# A nanobody against a Vibrio cell wall endopeptidase

Target, the Vibrio cell wall endopeptidase: MDGLAKQRGKLPWPIKGRVLHSYGSTQGGQADWKGMVINANYEQPVKAVYPGKVVFADYLRGYGLVMLIDHGKGDMTLYGYNQVLTKKEGDKVTAGETIALAGDTGGQSRASVYFELRRNSRTENPQRWLTR

Starting nanobody, numbered sequentially like the target: EVQLVESGGGLVQAGGSLRLSCVASGITVSEGFMAWYRQPPGNERDWVATIVKSHTSYADSVKGRFTVSRDNAKNTLYLQMNSLEPEDTATYYCWDDESDIWGQGTLVTVSS

Folding the sequences together gives this model.
Amino acid sequence: MDGLAKQRGKLPWPIKGRVLHSYGSTQGGQADWKGMVINANYEQPVKAVYPGKVVFADYLRGYGLVMLIDHGKGDMTLYGYNQVLTKKEGDKVTAGETIALAGDTGGQSRASVYFELRRNSRTENPQRWLTR
Amino acid sequence: EVQLVESGGGLVQAGGSLRLSCVASGITVSEGFMAWYRQPPGNERDWVATIVKSHTSYADSVKGRFTVSRDNAKNTLYLQMNSLEPEDTATYYCWDDESDIWGQGTLVTVSS
Repeated sequence: MDGLAKQRGKLPWPIKGRVLHSYGSTQGGQADWKGMVINANYEQPVKAVYPGKVVFADYLRGYGLVMLIDHGKGDMTLYGYNQVLTKKEGDKVTAGETIALAGDTGGQSRASVYFELRRNSRTENPQRWLTR
Repeated sequence: EVQLVESGGGLVQAGGSLRLSCVASGITVSEGFMAWYRQPPGNERDWVATIVKSHTSYADSVKGRFTVSRDNAKNTLYLQMNSLEPEDTATYYCWDDESDIWGQGTLVTVSS
């Protein structure tokens, strides 16, 4: 797996929807968002943005039900707030493959997808990686 | 208040082994997204390894030689370093994602 280095601005969106919260915007109580929150319908399919291996598929405090995909070279994508996870640890996935169904398991008031992109465990602005 | 305290660094000959410890307070290591980094002398801080619940991942340069683990009863994260090379010489830091807190670091020096 060759990681995401060549994919800036080229990744498909994990779900079609309005951005409710942008990376780096203020999250109540003065913390900044470390990912982006995308509006969704309840149980709407959530898609992997790039091929990889599912390395975590369970509840994670602060993120709800999470799909974490390793793309190699220290690059990962995280898909949070899901209602249902449709893949398990060890599964290989392709870009555009359904990996979860959207929900509200992060404690938010509406169905949405939390999306992070990490390089070497540190978050980056995922919108700079997604297609326009 | 979150605190992370690394220990276990020292001088070791090439081919040797060390185990680093990161004792946490104010967080529970079993529930965290945590990582090890290292900073070689005069260089930038580099990612070494990540642990999320039971999953671990590693930088290519350490894969197969280093292992992250934890002892939940002691609230401690470990980095087992085997087959050490002079290029592994660095100050090693543990980091917690939720708090964005770093430890003070522990120096590892690998001599040839």

All structures and binding effects described here are computed predictions, not measurements.

## The binder's loops around target Met76 and Ser121

The first candidate changes binder Ser57 to Thr, and the predicted effect on binding is stabilizing. Ser57, in CDR2, only grazes the target's Met76, whereas threonine rests against it. The added methyl group probably gives the methionine a little more nonpolar surface to lie on. This candidate becomes the current lead.

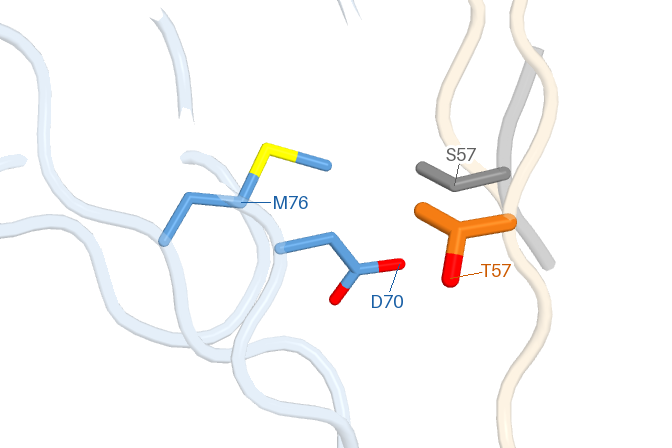
Binder Ser57 to Thr near target Asp70 and Met76, with the old side chain in gray, the new one in orange and target residues in blue. Dashes in these pictures mark polar contacts in a single prediction; the discussion ignores those that don't recur across predictions.

Carrying Ala35 to Phe and Asp100 to Asn, the binder is predicted to interact far more weakly than the current lead. Ala35, in CDR1, lightly touches target Ser121, and Asp100, in CDR3, forms a salt bridge with target Arg122. The candidate has no reliable modelled pose, so its contacts cannot be read. A phenyl ring may not fit where a methyl group sat, and the amide gives up a charge, but this pair cannot separate the two effects. Neither change is kept.

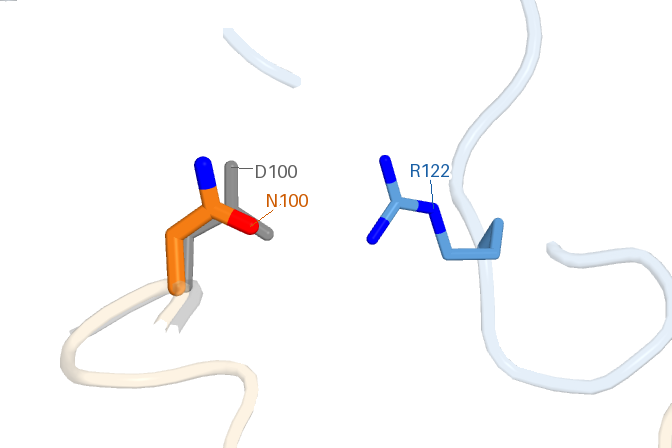
Binder Asp100 to Asn beside target Arg122, with the candidate overlaid on the earlier design's pose.

Checked in silico, Trp95 to Ser looks like a major downgrade. The binder's Trp95, in CDR3, lies against target Ser121 and Arg122, and with serine in its place the complex can no longer be modelled with confidence. An indole offers a broad, flat surface for an arginine side chain to lie along, and serine is presumably too small to replace it. Tryptophan stays.

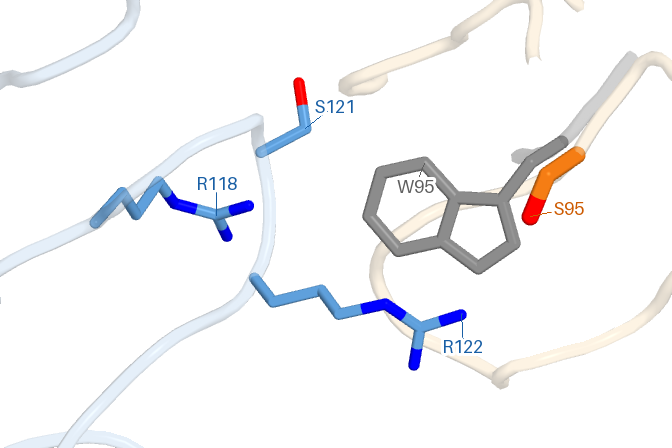
Binder Trp95 to Ser, shown with target Arg118, Ser121 and Arg122.

Here Ser30 to Asn and His55 to Phe are examined together, and predicted binding is greatly enhanced. In CDR1, the binder's Ser30 has no lasting contact, and Asn30 only brushes target Arg61. More happens in CDR2, where binder His55 rests on target Val55 and Phe55 extends that contact to target Asp70 and Met76.

The neighbours adjust too. Binder Phe33 gains target Leu78 and binder Lys53 gains target Leu60, while binder Val52 leaves target Leu68 and binder Thr57 leaves Met76. A nonpolar ring plausibly suits the valine and methionine better than a polar imidazole does, although neither change is tested alone. Both carry forward in the new lead.

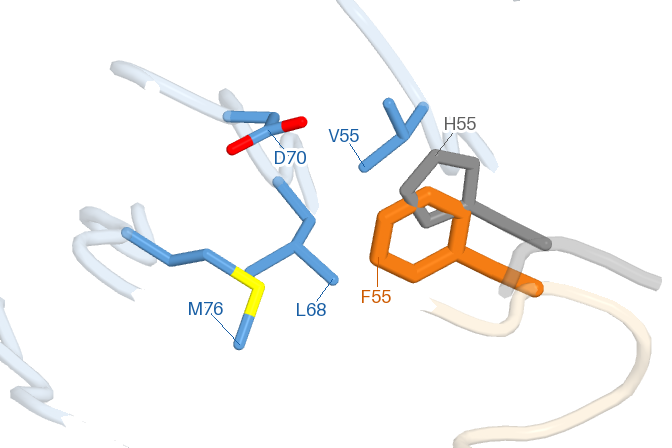
Binder His55 to Phe among target Val55, Leu68, Asp70 and Met76.

## The surface around target Arg118

If the binder is given Phe33 to Met and Asp97 to Glu, it will likely bind the target much worse. Phe33, in CDR1, covers target Leu68, Leu78 and Arg118, and methionine keeps only the arginine. Asp97, in CDR3, forms salt bridges with target Lys34 and Arg118 and a backbone hydrogen bond to Lys34.

Glutamate holds on to Arg118 and hydrogen-bonds to target Tyr63, but it loses Lys34 and comes close to the like charge of target Glu116. Binder Lys53 also slips off target Leu60. Both the reduced hydrophobic cover and the displaced charge could contribute, and the current lead stands.

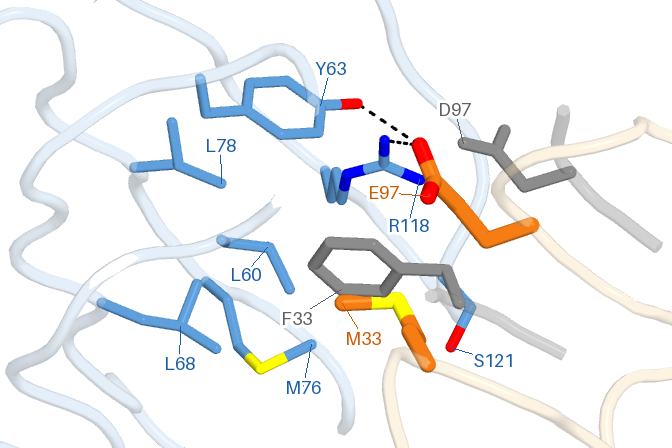
Binder Phe33 to Met and Asp97 to Glu, with target Leu60, Tyr63, Leu68, Met76, Leu78, Arg118 and Ser121.

Introduce Thr50 to Ala with Asp97 to Glu, and the prediction is a steep decline in binding. The binder's Thr50, in CDR2, sits against target Ser121 and hydrogen-bonds to it. Alanine has no hydroxyl and hardly reaches the serine, though the binder's framework Trp47 picks up a hydrogen bond there.

Glu97 again keeps target Arg118, loses Lys34 and approaches Glu116, and binder Lys53 again leaves target Leu60. The repetition suggests that an extra methylene puts the carboxylate in the wrong place, but glutamate is never tested alone. Both changes are dropped.

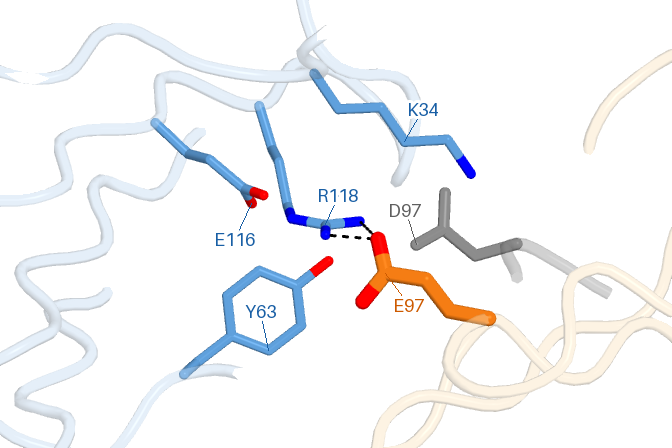
Binder Asp97 to Glu among target Lys34, Tyr63, Glu116 and Arg118.

## The CDR1 and CDR2 side of the interface

The next candidate changes Ser54 to Arg, with a neutral predicted effect on binding. Neither side chain at this CDR2 position makes a persistent contact with the target, so the new positive charge has no partner. Binder Phe55 loses its contact with target Asp70, at no evident cost. The current lead keeps serine.

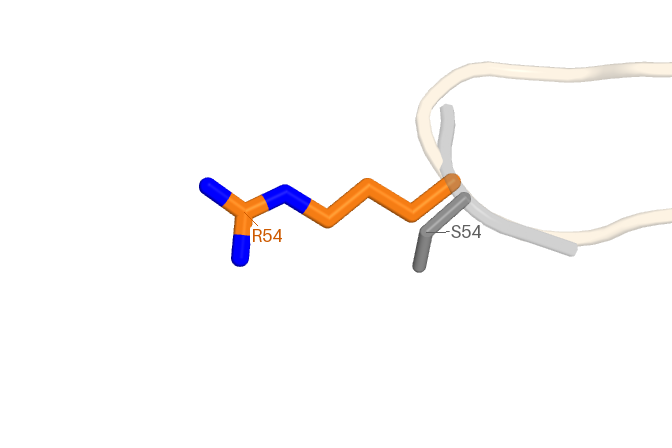
Binder Ser54 to Arg, with no target residue close enough to be drawn.

With Asn30 changed to Asp, the binder forms a modelled interaction that roughly matches that of the current lead. Asn30 only skims target Arg61. An acid might be expected to pair with that arginine, but Asp30 settles into no contact at all. Having an opposite charge nearby is evidently not enough, and Asn30 is retained.

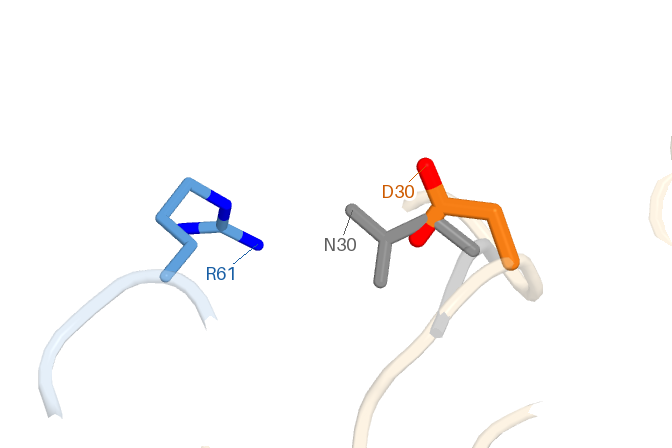
Binder Asn30 to Asp near target Arg61.

Phe33 to His, checked computationally, looks like a severe downgrade. The binder's phenyl ring lies across target Leu68, Leu78 and Arg118, and the histidine candidate yields no trustworthy pose. Because this change comes alone, it shows directly how sensitive the position is. Histidine is aromatic but smaller and more polar, which probably makes it a poor partner for the leucines. Phe33 stays.

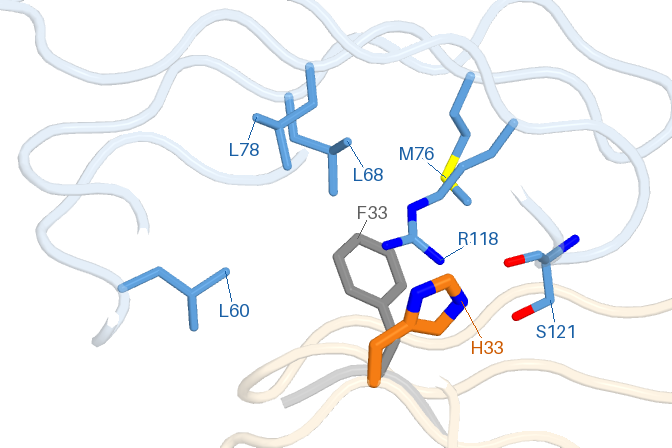
Binder Phe33 to His, overlaid on the earlier design's pose, with target Leu60, Leu68, Met76, Leu78, Arg118 and Ser121.

## The aromatic and charged contacts

Here Phe33 to Ile is examined with Trp95 to Tyr, and predicted binding is sharply diminished. The binder's Phe33 covers the target's leucines and Arg118, while Trp95 lies against target Ser121 and Arg122. With both replaced, no dependable pose emerges. Isoleucine is still hydrophobic and tyrosine still aromatic, so size and shape seem to matter at one or both sites. Neither change is adopted.

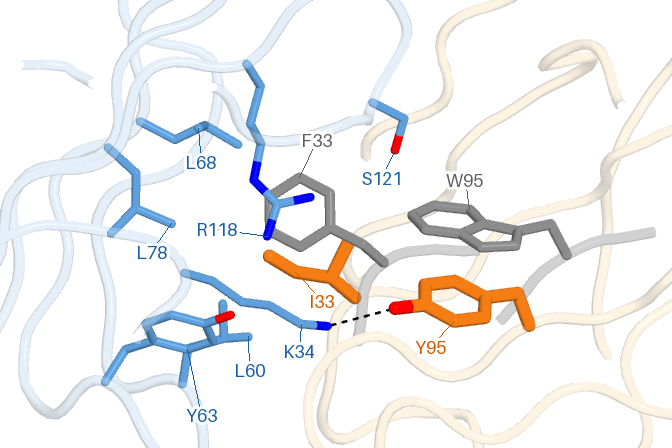
Binder Phe33 to Ile and Trp95 to Tyr, with target Lys34, Leu60, Tyr63, Leu68, Leu78, Arg118 and Ser121.

Given Glu98 to Asn and Asp100 to Asn, the binder is expected to bind the target worse. In the current lead these CDR3 acids form salt bridges, Glu98 with target Arg61 and Asp100 with target Arg122. Asn98 merely grazes target Lys34 and Tyr63, and Asn100 stays only loosely in touch with Arg122. Neutral amides cannot replace the ion pairs, which probably explains the decline on this basic stretch of the target. Both acids are kept.

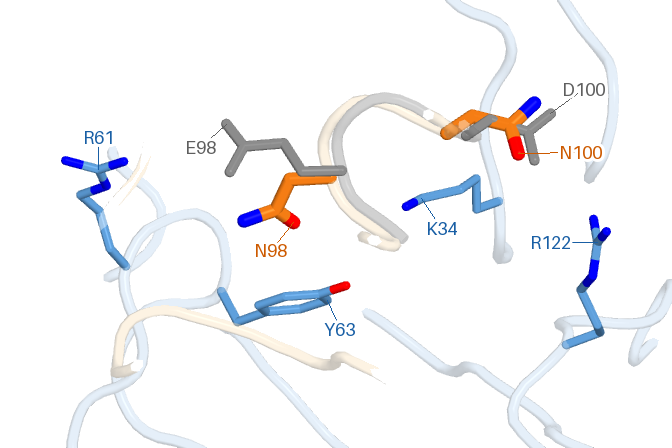
Binder Glu98 to Asn and Asp100 to Asn, with target Lys34, Arg61, Tyr63 and Arg122.

Introducing Lys53 to Met and Asp97 to Trp brings a large drop in predicted binding. The binder's Lys53, in CDR2, lies along target Phe56 and Leu60 and hydrogen-bonds to the backbone of target Tyr59. Binder Asp97 links target Lys34 and Arg118. The candidate cannot be placed on the target with any certainty. A bulky, uncharged indole between those basic side chains is a plausible cause, though methionine also gives up the lysine's hydrogen bond. The current lead is unchanged.

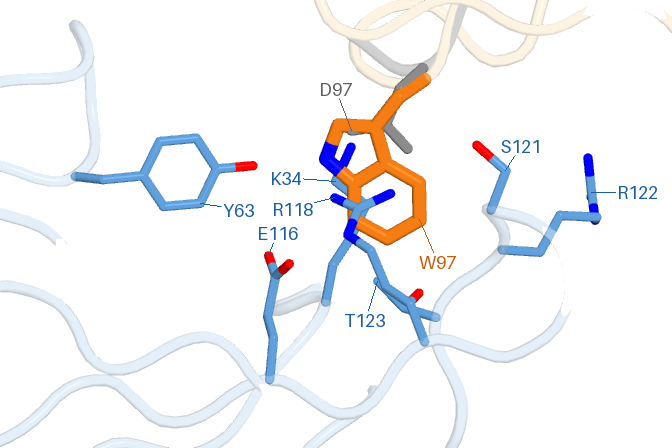
Binder Asp97 to Trp, overlaid on the earlier design's pose, with target Lys34, Tyr63, Glu116, Arg118, Ser121, Arg122 and Thr123.

## Across the three binder loops

Another candidate combines Asn30 to Thr with Met34 to Thr, and the computed verdict is neutral for binding. In the binder's CDR1, Asn30 is at the fringe of target Arg61 and Met34 at the fringe of target Ser121. Neither threonine keeps a regular contact, so these light touches appear to contribute little. The tolerance at position 30 also suggests that Phe55 supplied most of the earlier gain it shared with Asn30. The threonines are not carried forward.

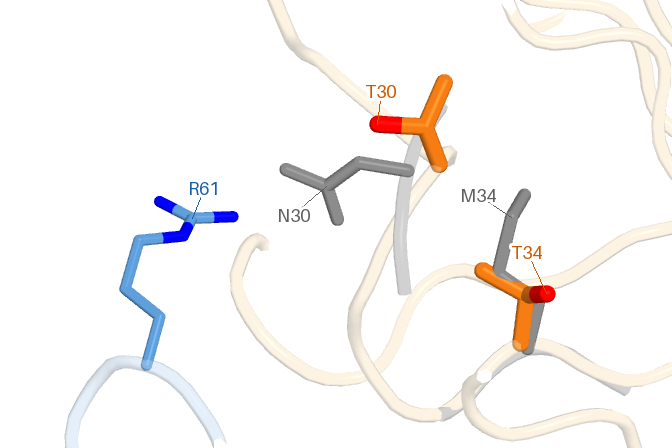
Binder Asn30 to Thr and Met34 to Thr, with target Arg61.

Carrying Lys53 to Ala and Ser54 to Arg, the binder forms a predicted interaction stronger than that of the current lead. Ala53 still touches target Phe56 but gives up the lysine's contacts with target Leu60 and the Tyr59 backbone. Where Ser54 had no partner, Arg54 now forms a salt bridge with target Glu89. Binder Phe33 also gains target Met76, and binder Val52 returns to target Leu68.

Arg54 made no difference while Lys53 was its neighbour. Removing the long, positive lysine may let the loop settle and the arginine reach Glu89, although Ala53 is not tested alone and could help in its own right. This candidate becomes the current lead, with both changes.

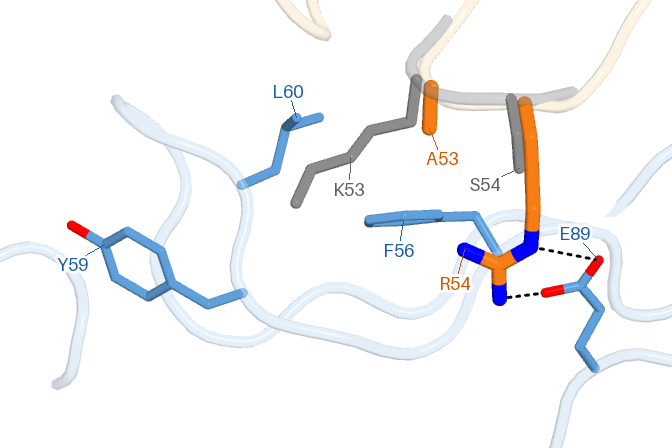
Binder Lys53 to Ala and Ser54 to Arg, with target Phe56, Tyr59, Leu60 and Glu89.

In silico, Asp97 to Gly with Asp100 to Gly looks like a substantial downgrade. Neither glycine engages the target, so the binder loses Asp97's links to target Lys34 and Arg118 and Asp100's salt bridge with target Arg122. Binder Glu98 also parts from target Arg61, and binder Phe33 from target Leu68. Binder Trp102 comes to rest on Arg122 but does not make up the loss. The glycines probably loosen CDR3 as well as removing its charges, and both aspartates stay.

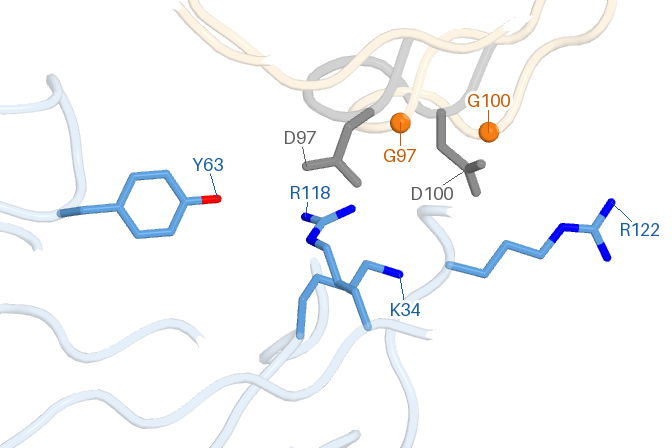
Binder Asp97 to Gly and Asp100 to Gly, with target Lys34, Tyr63, Arg118 and Arg122.

Here Phe55 to Met and Asp100 to Asn are examined, and predicted binding is essentially unaffected. Binder Met55 keeps target Val55 and Met76 but not Asp70, while Asn100 trades the salt bridge with target Arg122 for a glancing contact. Elsewhere, binder Val52 moves from target Leu68 to Leu60, binder Arg54 gains a salt bridge with target Asp58, and binder Phe33 loses Met76.

Position 55 seems to accept another sizeable hydrophobic side chain. Unless the other shifts compensate for it, the Asp100 salt bridge also looks dispensable, which would point to Phe35 and Asn98 as the costlier changes in the earlier candidates with Asn100. The current lead stands.

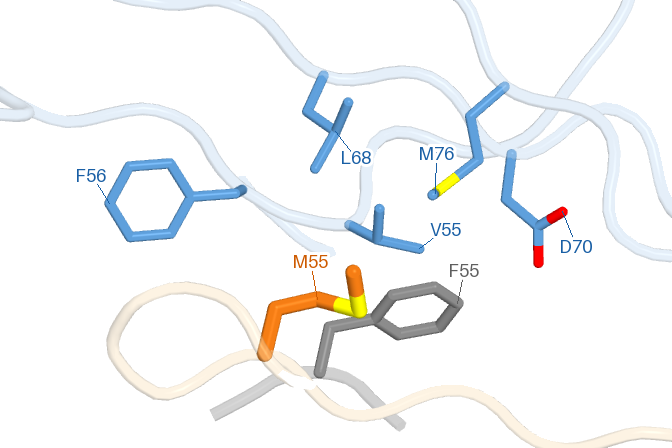
Binder Phe55 to Met among target Val55, Phe56, Leu68, Asp70 and Met76.

## What the target wants from a binder

The best design carries Ser30 to Asn, Lys53 to Ala, Ser54 to Arg, His55 to Phe and Ser57 to Thr. It is predicted to bind far better than the starting nanobody, and its interface is modelled with confidence.

Its sequence is: EVQLVESGGGLVQAGGSLRLSCVASGITVNEGFMAWYRQPPGNERDWVATIVARFTTYADSVKGRFTVSRDNAKNTLYLQMNSLEPEDTATYYCWDDESDIWGQGTLVTVSS

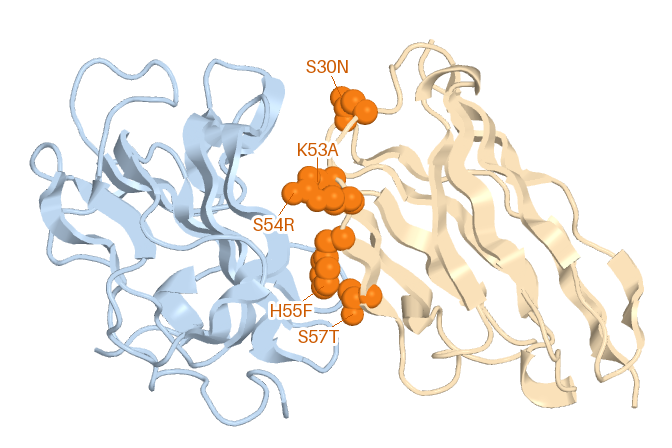
The whole final complex, with the target in pale blue, the binder in pale orange and the side chains that differ from the start as orange spheres.

The predictions favor hydrophobic cover on the target's strands. Binder Phe33 lies over target Leu68, Met76, Leu78 and Arg118, and a large nonpolar residue at binder position 55, phenylalanine or perhaps methionine, covers target Val55 and Met76. Nearby, they favor a small binder residue at 53 together with an arginine at 54 that can reach target Glu89.

Against the target's basic residues, they favor acids in CDR3: the short Asp97 between target Lys34 and Arg118, and Glu98 facing target Arg61. Binder Asp100 appears less important. Around target Ser121 and Arg122, they favor the broad ring of Trp95 and probably the hydroxyl of Thr50. The binder's framework contributes as well, through Tyr37 and Trp47 at target Asn120 and Asp60 at target Lys73, though these positions are untested.

The predictions argue against replacing Phe33 with a smaller or more polar residue, or shrinking Trp95. On the evidence of paired changes, they also disfavor lengthening or neutralizing Asp97, stripping acids from CDR3 and putting bulk at binder position 35. Binder position 30 tolerates several small polar residues and appears to offer little gain.